The target was a Tlde1 domain-containing protein, possibly just one domain of it, and the binder was a nanobody. The site spanned neighbouring strands and a helix, with hydrophobic and charged side chains on both.

Target sequence: MYLCHSFLKNMDFLYEQRSGNFYLADIEDGRALVACGYSGKGQSRNNPVHQDRQALGPLPCGVWRIHPAITHKRLGPIAIPLTQTKGETFGRSAFYIHGDNSRGDYSASSGCIILPRDVRTFVSRSGIGTLTVVPG

Starting nanobody: EVQLVESGGGLVQPGGSLRLSCAASGFTFRFSFMSWVRQAPGKGLEWVATIYPLDIGTDYVDSVKGRFTISRDNAKKSLYLQMNSLRAEDTAVYYCARGGFGDLLSEYRGQGTLVTVSS

Co-folded model of the target and the binder:
């Protein structure tokens, strides 16, 4: 019986708040840029000093568990729930990686990480369960 | 530094086939989304196909589904596009690019290779 998941034990995703860069990282091979996204709203978008701001700041720094993707009634297809395992949420809740809106004006996030559909499809299929968020 | 070099373009009759190649260096190739995009004469860039990191998926623009196949060799750091049943509207300069469909315009791309489909 072949189980593909075990080769992924040494891999994590990494998101930088300031740049919006989303990486795939391996302990031995370093990291590679996968995509650029954003997190947070308005002047708080991608701003680490605002990560404590309810419904405005970027997804907070820390280590996060990645859960199976869902089709969310409000957030759309391939919404990926996140729960923090290390760090501070500052009383904030309901964290996801989800898609952009049709306006393309950086208004789809109130604190979730926004990434394109192909990237979210990759995350959900990869079997990689950990996301680290840093200020950048 | 990231380098991408396309090759394999040429003149081909409608219904014919070509295989494009892209040699990549300067980044962790197997961890990257890789795409083919094309630019027809006087037109903007059009996304053609994407292969996912770790080779766990592919996507194609509808107009090439069933005719084109994206693939790669991670050991050789080479990306490929097998193009079958070519049509005049496939005439374009083809570029390989690092990145997926949603990130094409912000990613690196090579110099391109010209494909001309003509009787």
């Amino acid at each position: 019986m072949y189980l593909c998941h075990s080769f992924l034990k040494n891999m994590d995703f990494l998101y930088e708040q300031r740049s919006g860069n989303f990486y795939l990282a391996d302990i031995e091979d370093g990291r590679a840029l996968v995509a650029c996204g954003y997190s947070g709203k308005g002047q708080s978008r991608n701003n680490p000093v605002h990560q404590d701001r309810q419904a405005l700041g970027p997804l907070p720094c820390g280590v996060w568990r990645i859960h199976p993707a869902i089709t969310h009634k409000r957030l759309g297809p391939i919404a990926i729930p996140l729960t923090q395992t290390k760090g501070e949420t500052f009383g904030r809740s309901a964290f996801y990686i989800h898609g952009d809106n049709s306006r393309g004006d950086y208004s789809a996030s109130s604190g979730c990480i926004i990434l394109p559909r192909d990237v979210r499809t990759f995350v959900s299929r990869s079997g990689i369960g950990t996301l680290t968020v840093v200020p950048g | 530094e990231v380098q991408l070099v396309e090759s394999g373009g040429g003149l081909v009759q409608p219904g014919g086939s070509l295989r494009l190649s892209c040699a990549a260096s300067g980044f962790t190739f197997r961890f990257s989304f890789m795409s083919w995009v094309r630019q027809a004469p006087g037109k903007g860039l059009e996304w053609v196909a994407t292969i996912y990191p770790l080779d766990i998926g592919t996507d194609y623009v509808d107009s090439v589904k069933g005719r084109f196949t994206i693939s790669r060799d991670n050991a050789k750091k080479s990306l490929y596009l097998q193009m079958n049943s070519l049509r005049a509207e496939d005439t374009a300069v083809y570029y390989c690019a690092r990145g997926g469909f949603g990130d094409l315009l912000s990613e690196y791309r090579g110099q391109g290779t010209l494909v001309t489909v003509s009787s």

Every structure and binding effect here was computed, not measured. Numbering is sequential along each chain and follows no antibody scheme.

At the start, the nanobody's CDR1 loop lay near target L24, D26 and D29, CDR2 covered the helix around target F122, and CDR3 reached target D118.

## Variant 1: P53F

P53F in CDR2 scored far below the starting design. The proline had rested against target F122, whereas the phenylalanine variant could not be placed reliably. The larger ring may have crowded the interface or changed the loop's shape.

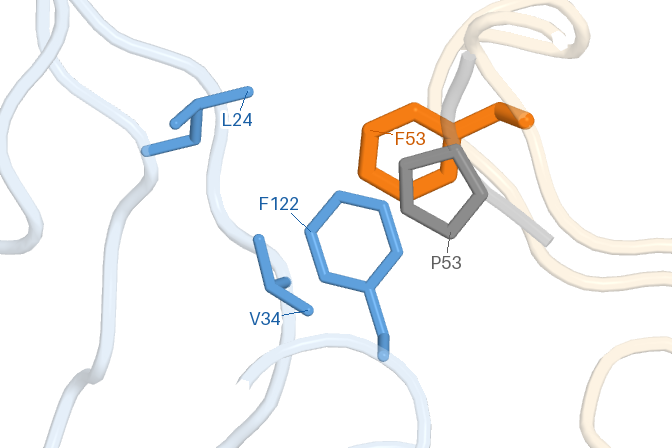
P53F beside target L24, V34 and F122, with the old side chain gray, the new one orange and target residues blue. Throughout, dashed lines are the polar contacts of just the one model drawn; some don't hold up in repeat predictions, and the text doesn't count them.

## Variant 2: I56E and G102F

Combining I56E in CDR2 with G102F in CDR3 brought a large predicted loss. I56 had leaned on target F122, R125 and S126, while G102 grazed P116 and D118. No dependable complex emerged. A charge beside F122 was plausibly costly, but the substitutions were not tested separately.

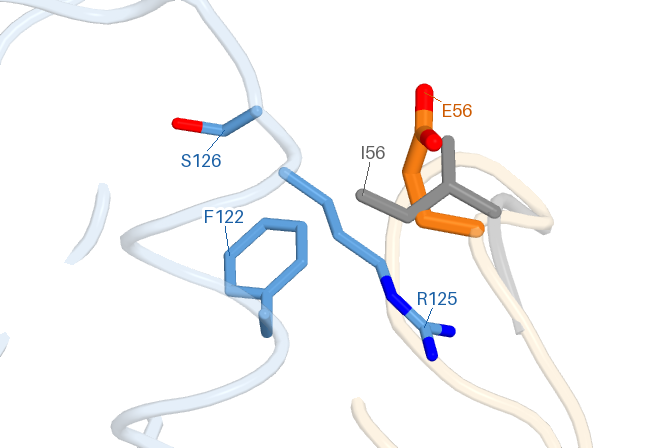
I56E with target F122, R125 and S126.

## Variant 3: P53T

P53T was predicted to be strongly deleterious, again leaving the binding mode uncertain. Since even a small side chain failed to replace the proline against target F122, its rigid backbone probably mattered.

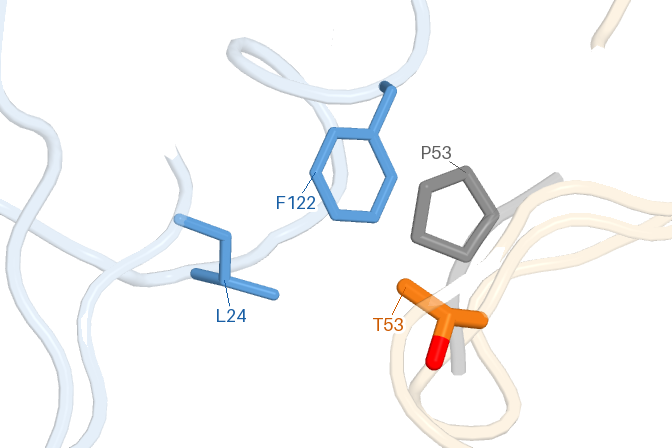
P53T near target L24 and F122.

## Variant 4: D103S

D103S in CDR3 outperformed the start in silico and became the working design. The aspartate had only skimmed target V34, A35 and C36; serine settled against A35. Binder F31 also gained contact with target A25, and binder L105 with target L33. Removing a negative charge near target D118 may have helped.

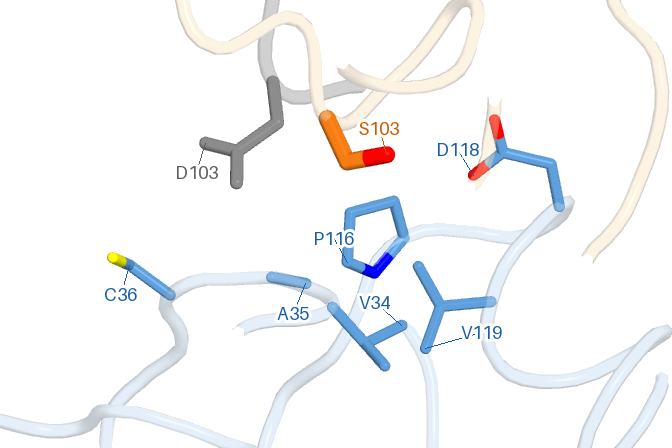
D103S with target V34, A35, C36 and D118.

## Variant 5: F31L

F31L in CDR1 gave a predicted gain and joined D103S in the working design. Phenylalanine had spread across target M11, L24, A25, D26, D29 and A32. Leucine touched just L24 and R31, but binder T28 now hydrogen-bonded to the target's R31 backbone. The smaller side chain perhaps let the loop sit better.

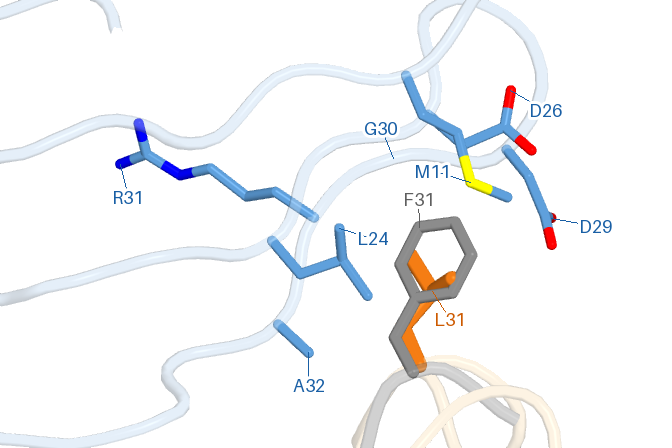
F31L among target M11, L24, D26, D29 and R31.

## Variant 6: I56W

I56W scored far below the working design. Tryptophan kept target F122 but traded R125 and S126 for L24 and I128. Binder F33, Y52 and L54 lost contact with target D118, T121 and L24, respectively, suggesting that its bulk displaced them.

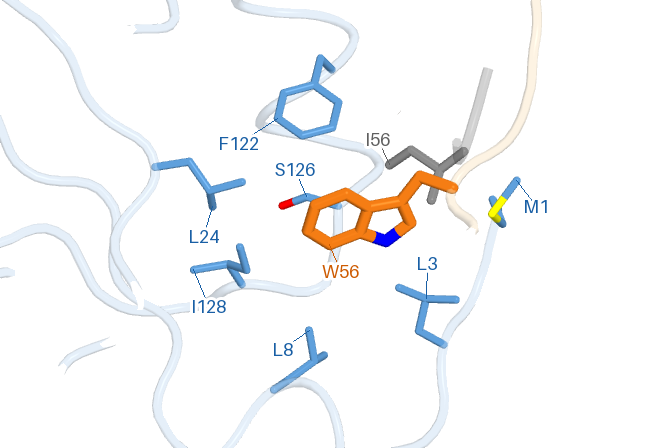
I56W with target L24, F122, S126 and I128.

## Variant 7: G102Y

G102Y was predicted to be neutral and was not kept. Tyrosine preserved the backbone hydrogen bond to target D118 and lay against R117 and D118. Binder S103 left target A35 for P116 and a hydrogen bond to D118. These added contacts brought no evident benefit.

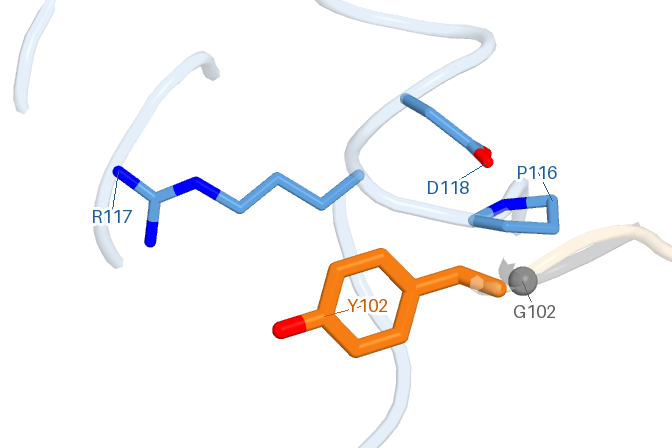
G102Y beside target P116, R117 and D118.

## Variant 8: D59I

D59I in CDR2 underperformed in silico. Aspartate had brushed target D118, while isoleucine found no stable partner. Binder Y52 and F101 gained contacts with D118 as F33 lost its own, and binder P53 reached target L24. This reshuffling did not clearly explain the loss.

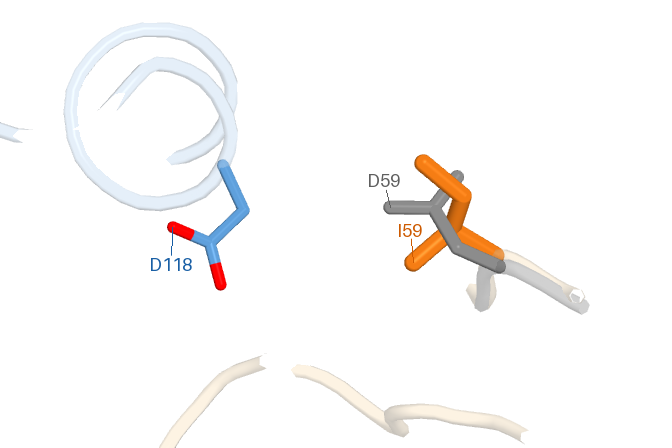
D59I and target D118.

## Variant 9: L31K

A large predicted loss followed L31K. Leucine had nestled against target L24 and R31, but with lysine the complex could not be modelled reliably. A charge may have been a poor match for this partly hydrophobic spot.

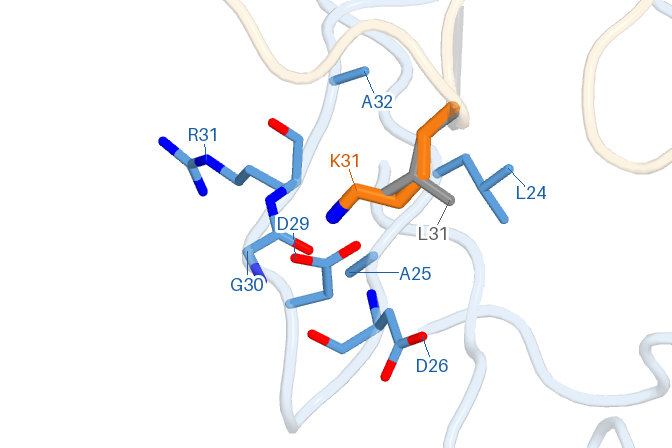
L31K, laid onto the earlier design's pose, near target L24, D26, D29 and R31.

## Variant 10: F101R and G102F

Together, F101R and G102F scored above the working design, and both were carried forward. Both positions kept their backbone hydrogen bonds to target D118, and the new ring at 102 covered R117 and D118. Binder S103 moved from target A35 to P116 and hydrogen-bonded to D118. Arginine may have complemented that acidic residue, although no salt bridge appeared, and neither substitution could be credited alone.

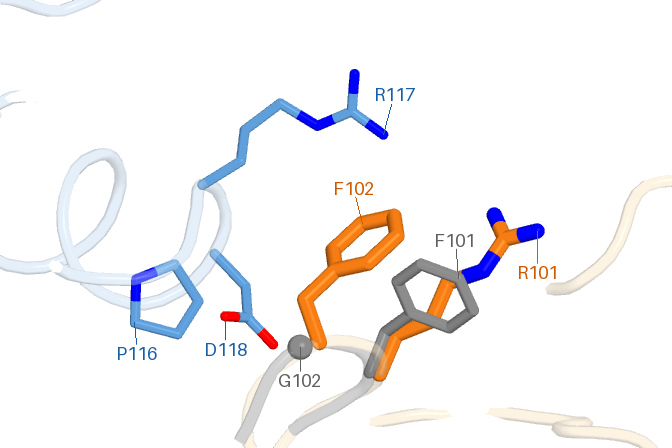
F101R and G102F with target P116, R117 and D118.

## Variant 11: R30S

R30S in CDR1 was predicted to be highly deleterious. Arginine had formed salt bridges with target D26 and D29, whereas the short, neutral serine made no lasting contact. Binder T28 also lost touch with D29. The charge pairing probably anchored this loop.

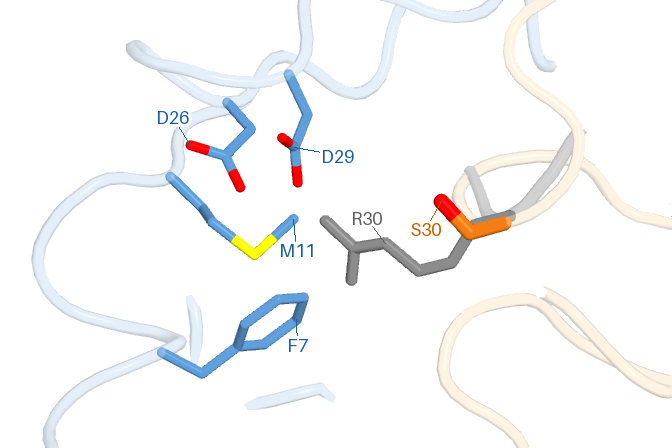
R30S near target F7, M11, D26 and D29.

## Variant 12: G57V

G57V in CDR2 scored about level with the working design and was dropped. Glycine had no consistent partner, and valine only grazed target R125. Binder Y52 gained contact with target D118, while binder L54, I56 and F102 each shed some packing, with little apparent net effect.

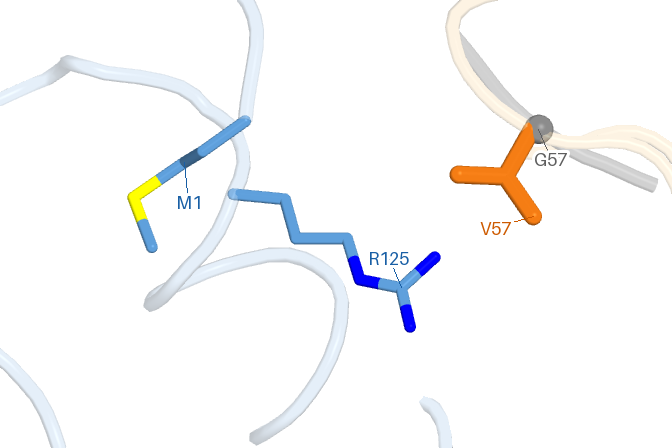
G57V with target M1 and R125.

## Variant 13: P53L

P53L underperformed by a wide margin in silico. Leucine retained target F122 and added L24 and V34, but binder T28, L31 and I56 lost contact with target D29, R31 and S126, respectively. As with phenylalanine and threonine, giving up proline may have disturbed the loop's geometry.

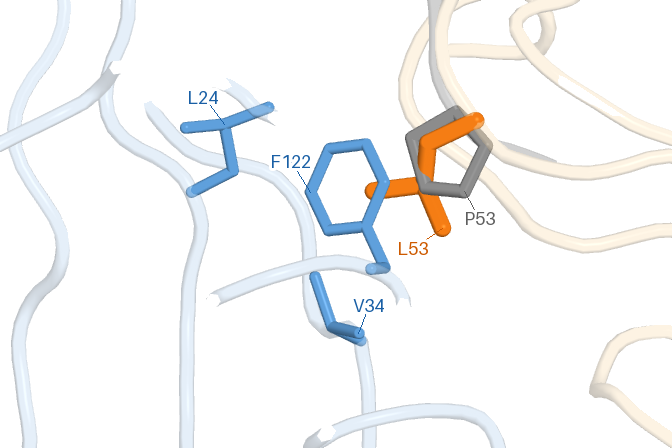
P53L beside target L24, V34 and F122.

## Variant 14: F102Y

F102Y produced no clear predicted change, so phenylalanine stayed. Tyrosine maintained the packing and backbone hydrogen bond with target D118 but lost R117. Since the rings seemed interchangeable here, and G102Y alone had been neutral, binder R101 probably contributed to the earlier paired gain.

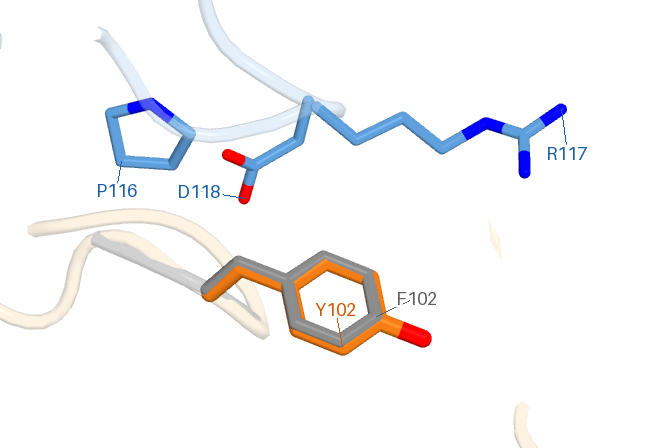
F102Y with target P116, R117 and D118.

## Variant 15: G100I

G100I in CDR3 scored far below the working design. Where glycine had scarcely met target D118, isoleucine pressed against P116 and D118. Binder R101 and F102 lost their backbone hydrogen bonds to D118, F102 left target R117, and binder D59 came close to the like-charged D118. The added side chain seemingly wedged the loop away.

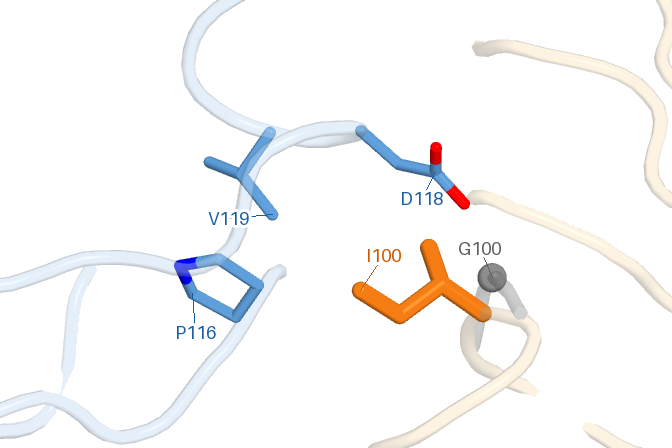
G100I near target P116, D118 and V119.

## Variant 16: L31Y and F102G

Pairing L31Y with F102G caused a large predicted loss. Leucine had by now been touching target L24, D26 and R31. Tyrosine left R31, extended to M11 and A32, and hydrogen-bonded to D26 and D29, while binder R30 lost its salt bridge to D26, possibly through competition. At target D118, binder G102 kept only a faint contact and S103 lost its hydrogen bond. Either substitution could have been responsible.

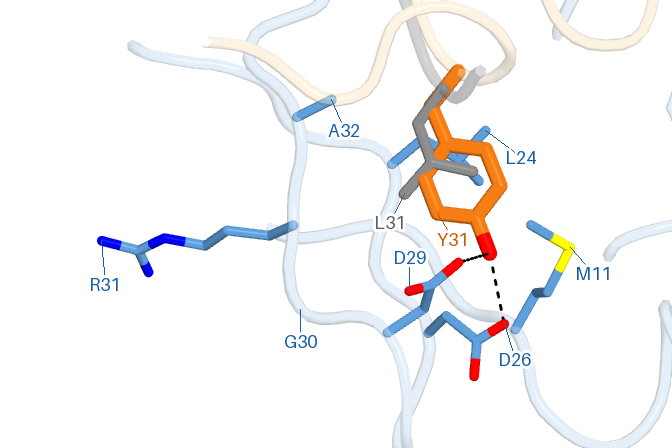
L31Y among target M11, L24, D26, D29 and A32.

## Variant 17: R30Y

R30Y was predicted to be deleterious. Tyrosine replaced the salt bridges to target D26 and D29 with hydrogen bonds, and binder T28 slipped off D29. The loss was smaller than with serine, suggesting that hydrogen bonding partly compensated for the missing charge.

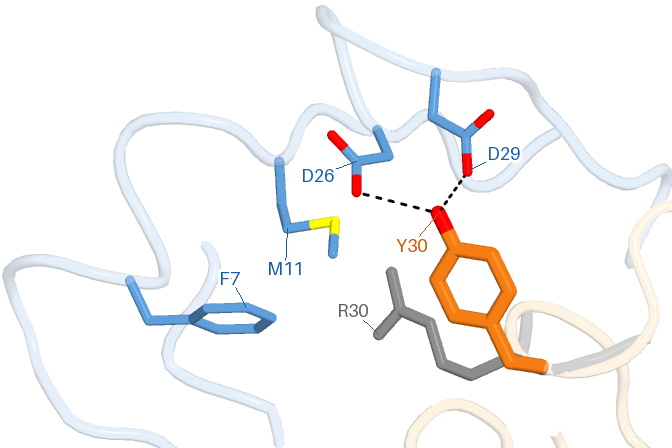
R30Y with target F7, M11, D26 and D29.

## Variant 18: L31K and F102G

L31K with F102G scored below the working design. Lysine kept target L24, reached A32, formed a salt bridge with D26 and hydrogen-bonded to the G30 backbone. However, binder T28 lost its hold on target D29 and R31. Glycine retained the backbone bond to target D118 without the ring's packing, and binder S103 left target P116. These losses may have outweighed the new polar contacts, though the substitutions' effects could not be separated.

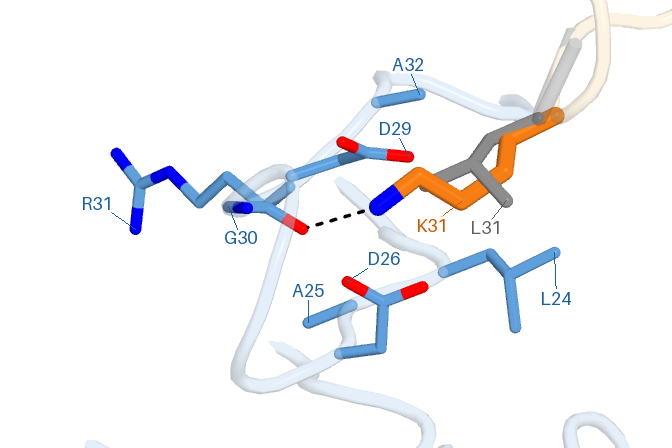
L31K near target L24, D26, G30 and A32.

## The final design

The best design was variant 10, carrying F31L, F101R, G102F and D103S. It scored far above the start, with a confidently predicted interface.

Final nanobody: EVQLVESGGGLVQPGGSLRLSCAASGFTFRLSFMSWVRQAPGKGLEWVATIYPLDIGTDYVDSVKGRFTISRDNAKKSLYLQMNSLRAEDTAVYYCARGGRFSLLSEYRGQGTLVTVSS

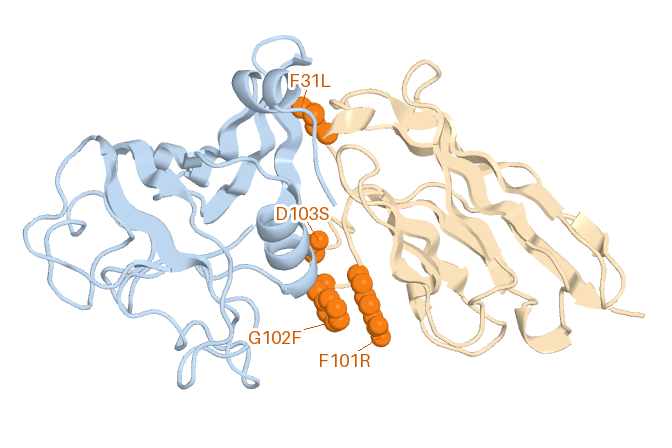
The final complex, with the target pale blue, the binder pale orange and the substituted side chains as orange spheres.

## What this target wants

In CDR1, the predictions favored arginine at 30, facing target D26 and D29, and a modest hydrophobic residue at 31 against target L24, where leucine outscored phenylalanine and lysine. Around target F122, they favored the cluster of binder F33, Y52, P53, L54 and I56, with proline at 53 and no tryptophan at 56.

In CDR3, they favored glycine at 100, apparently leaving room for the backbone at 101 and 102 to hydrogen-bond to target D118. Arginine at 101 together with an aromatic ring at 102 did best, along with a small, neutral serine at 103.

The changes to avoid, by these predictions, were removing the charge at 30, replacing P53 and adding bulk at 56 or 100. A side chain that gained contacts while its neighbours lost theirs was usually a poor trade.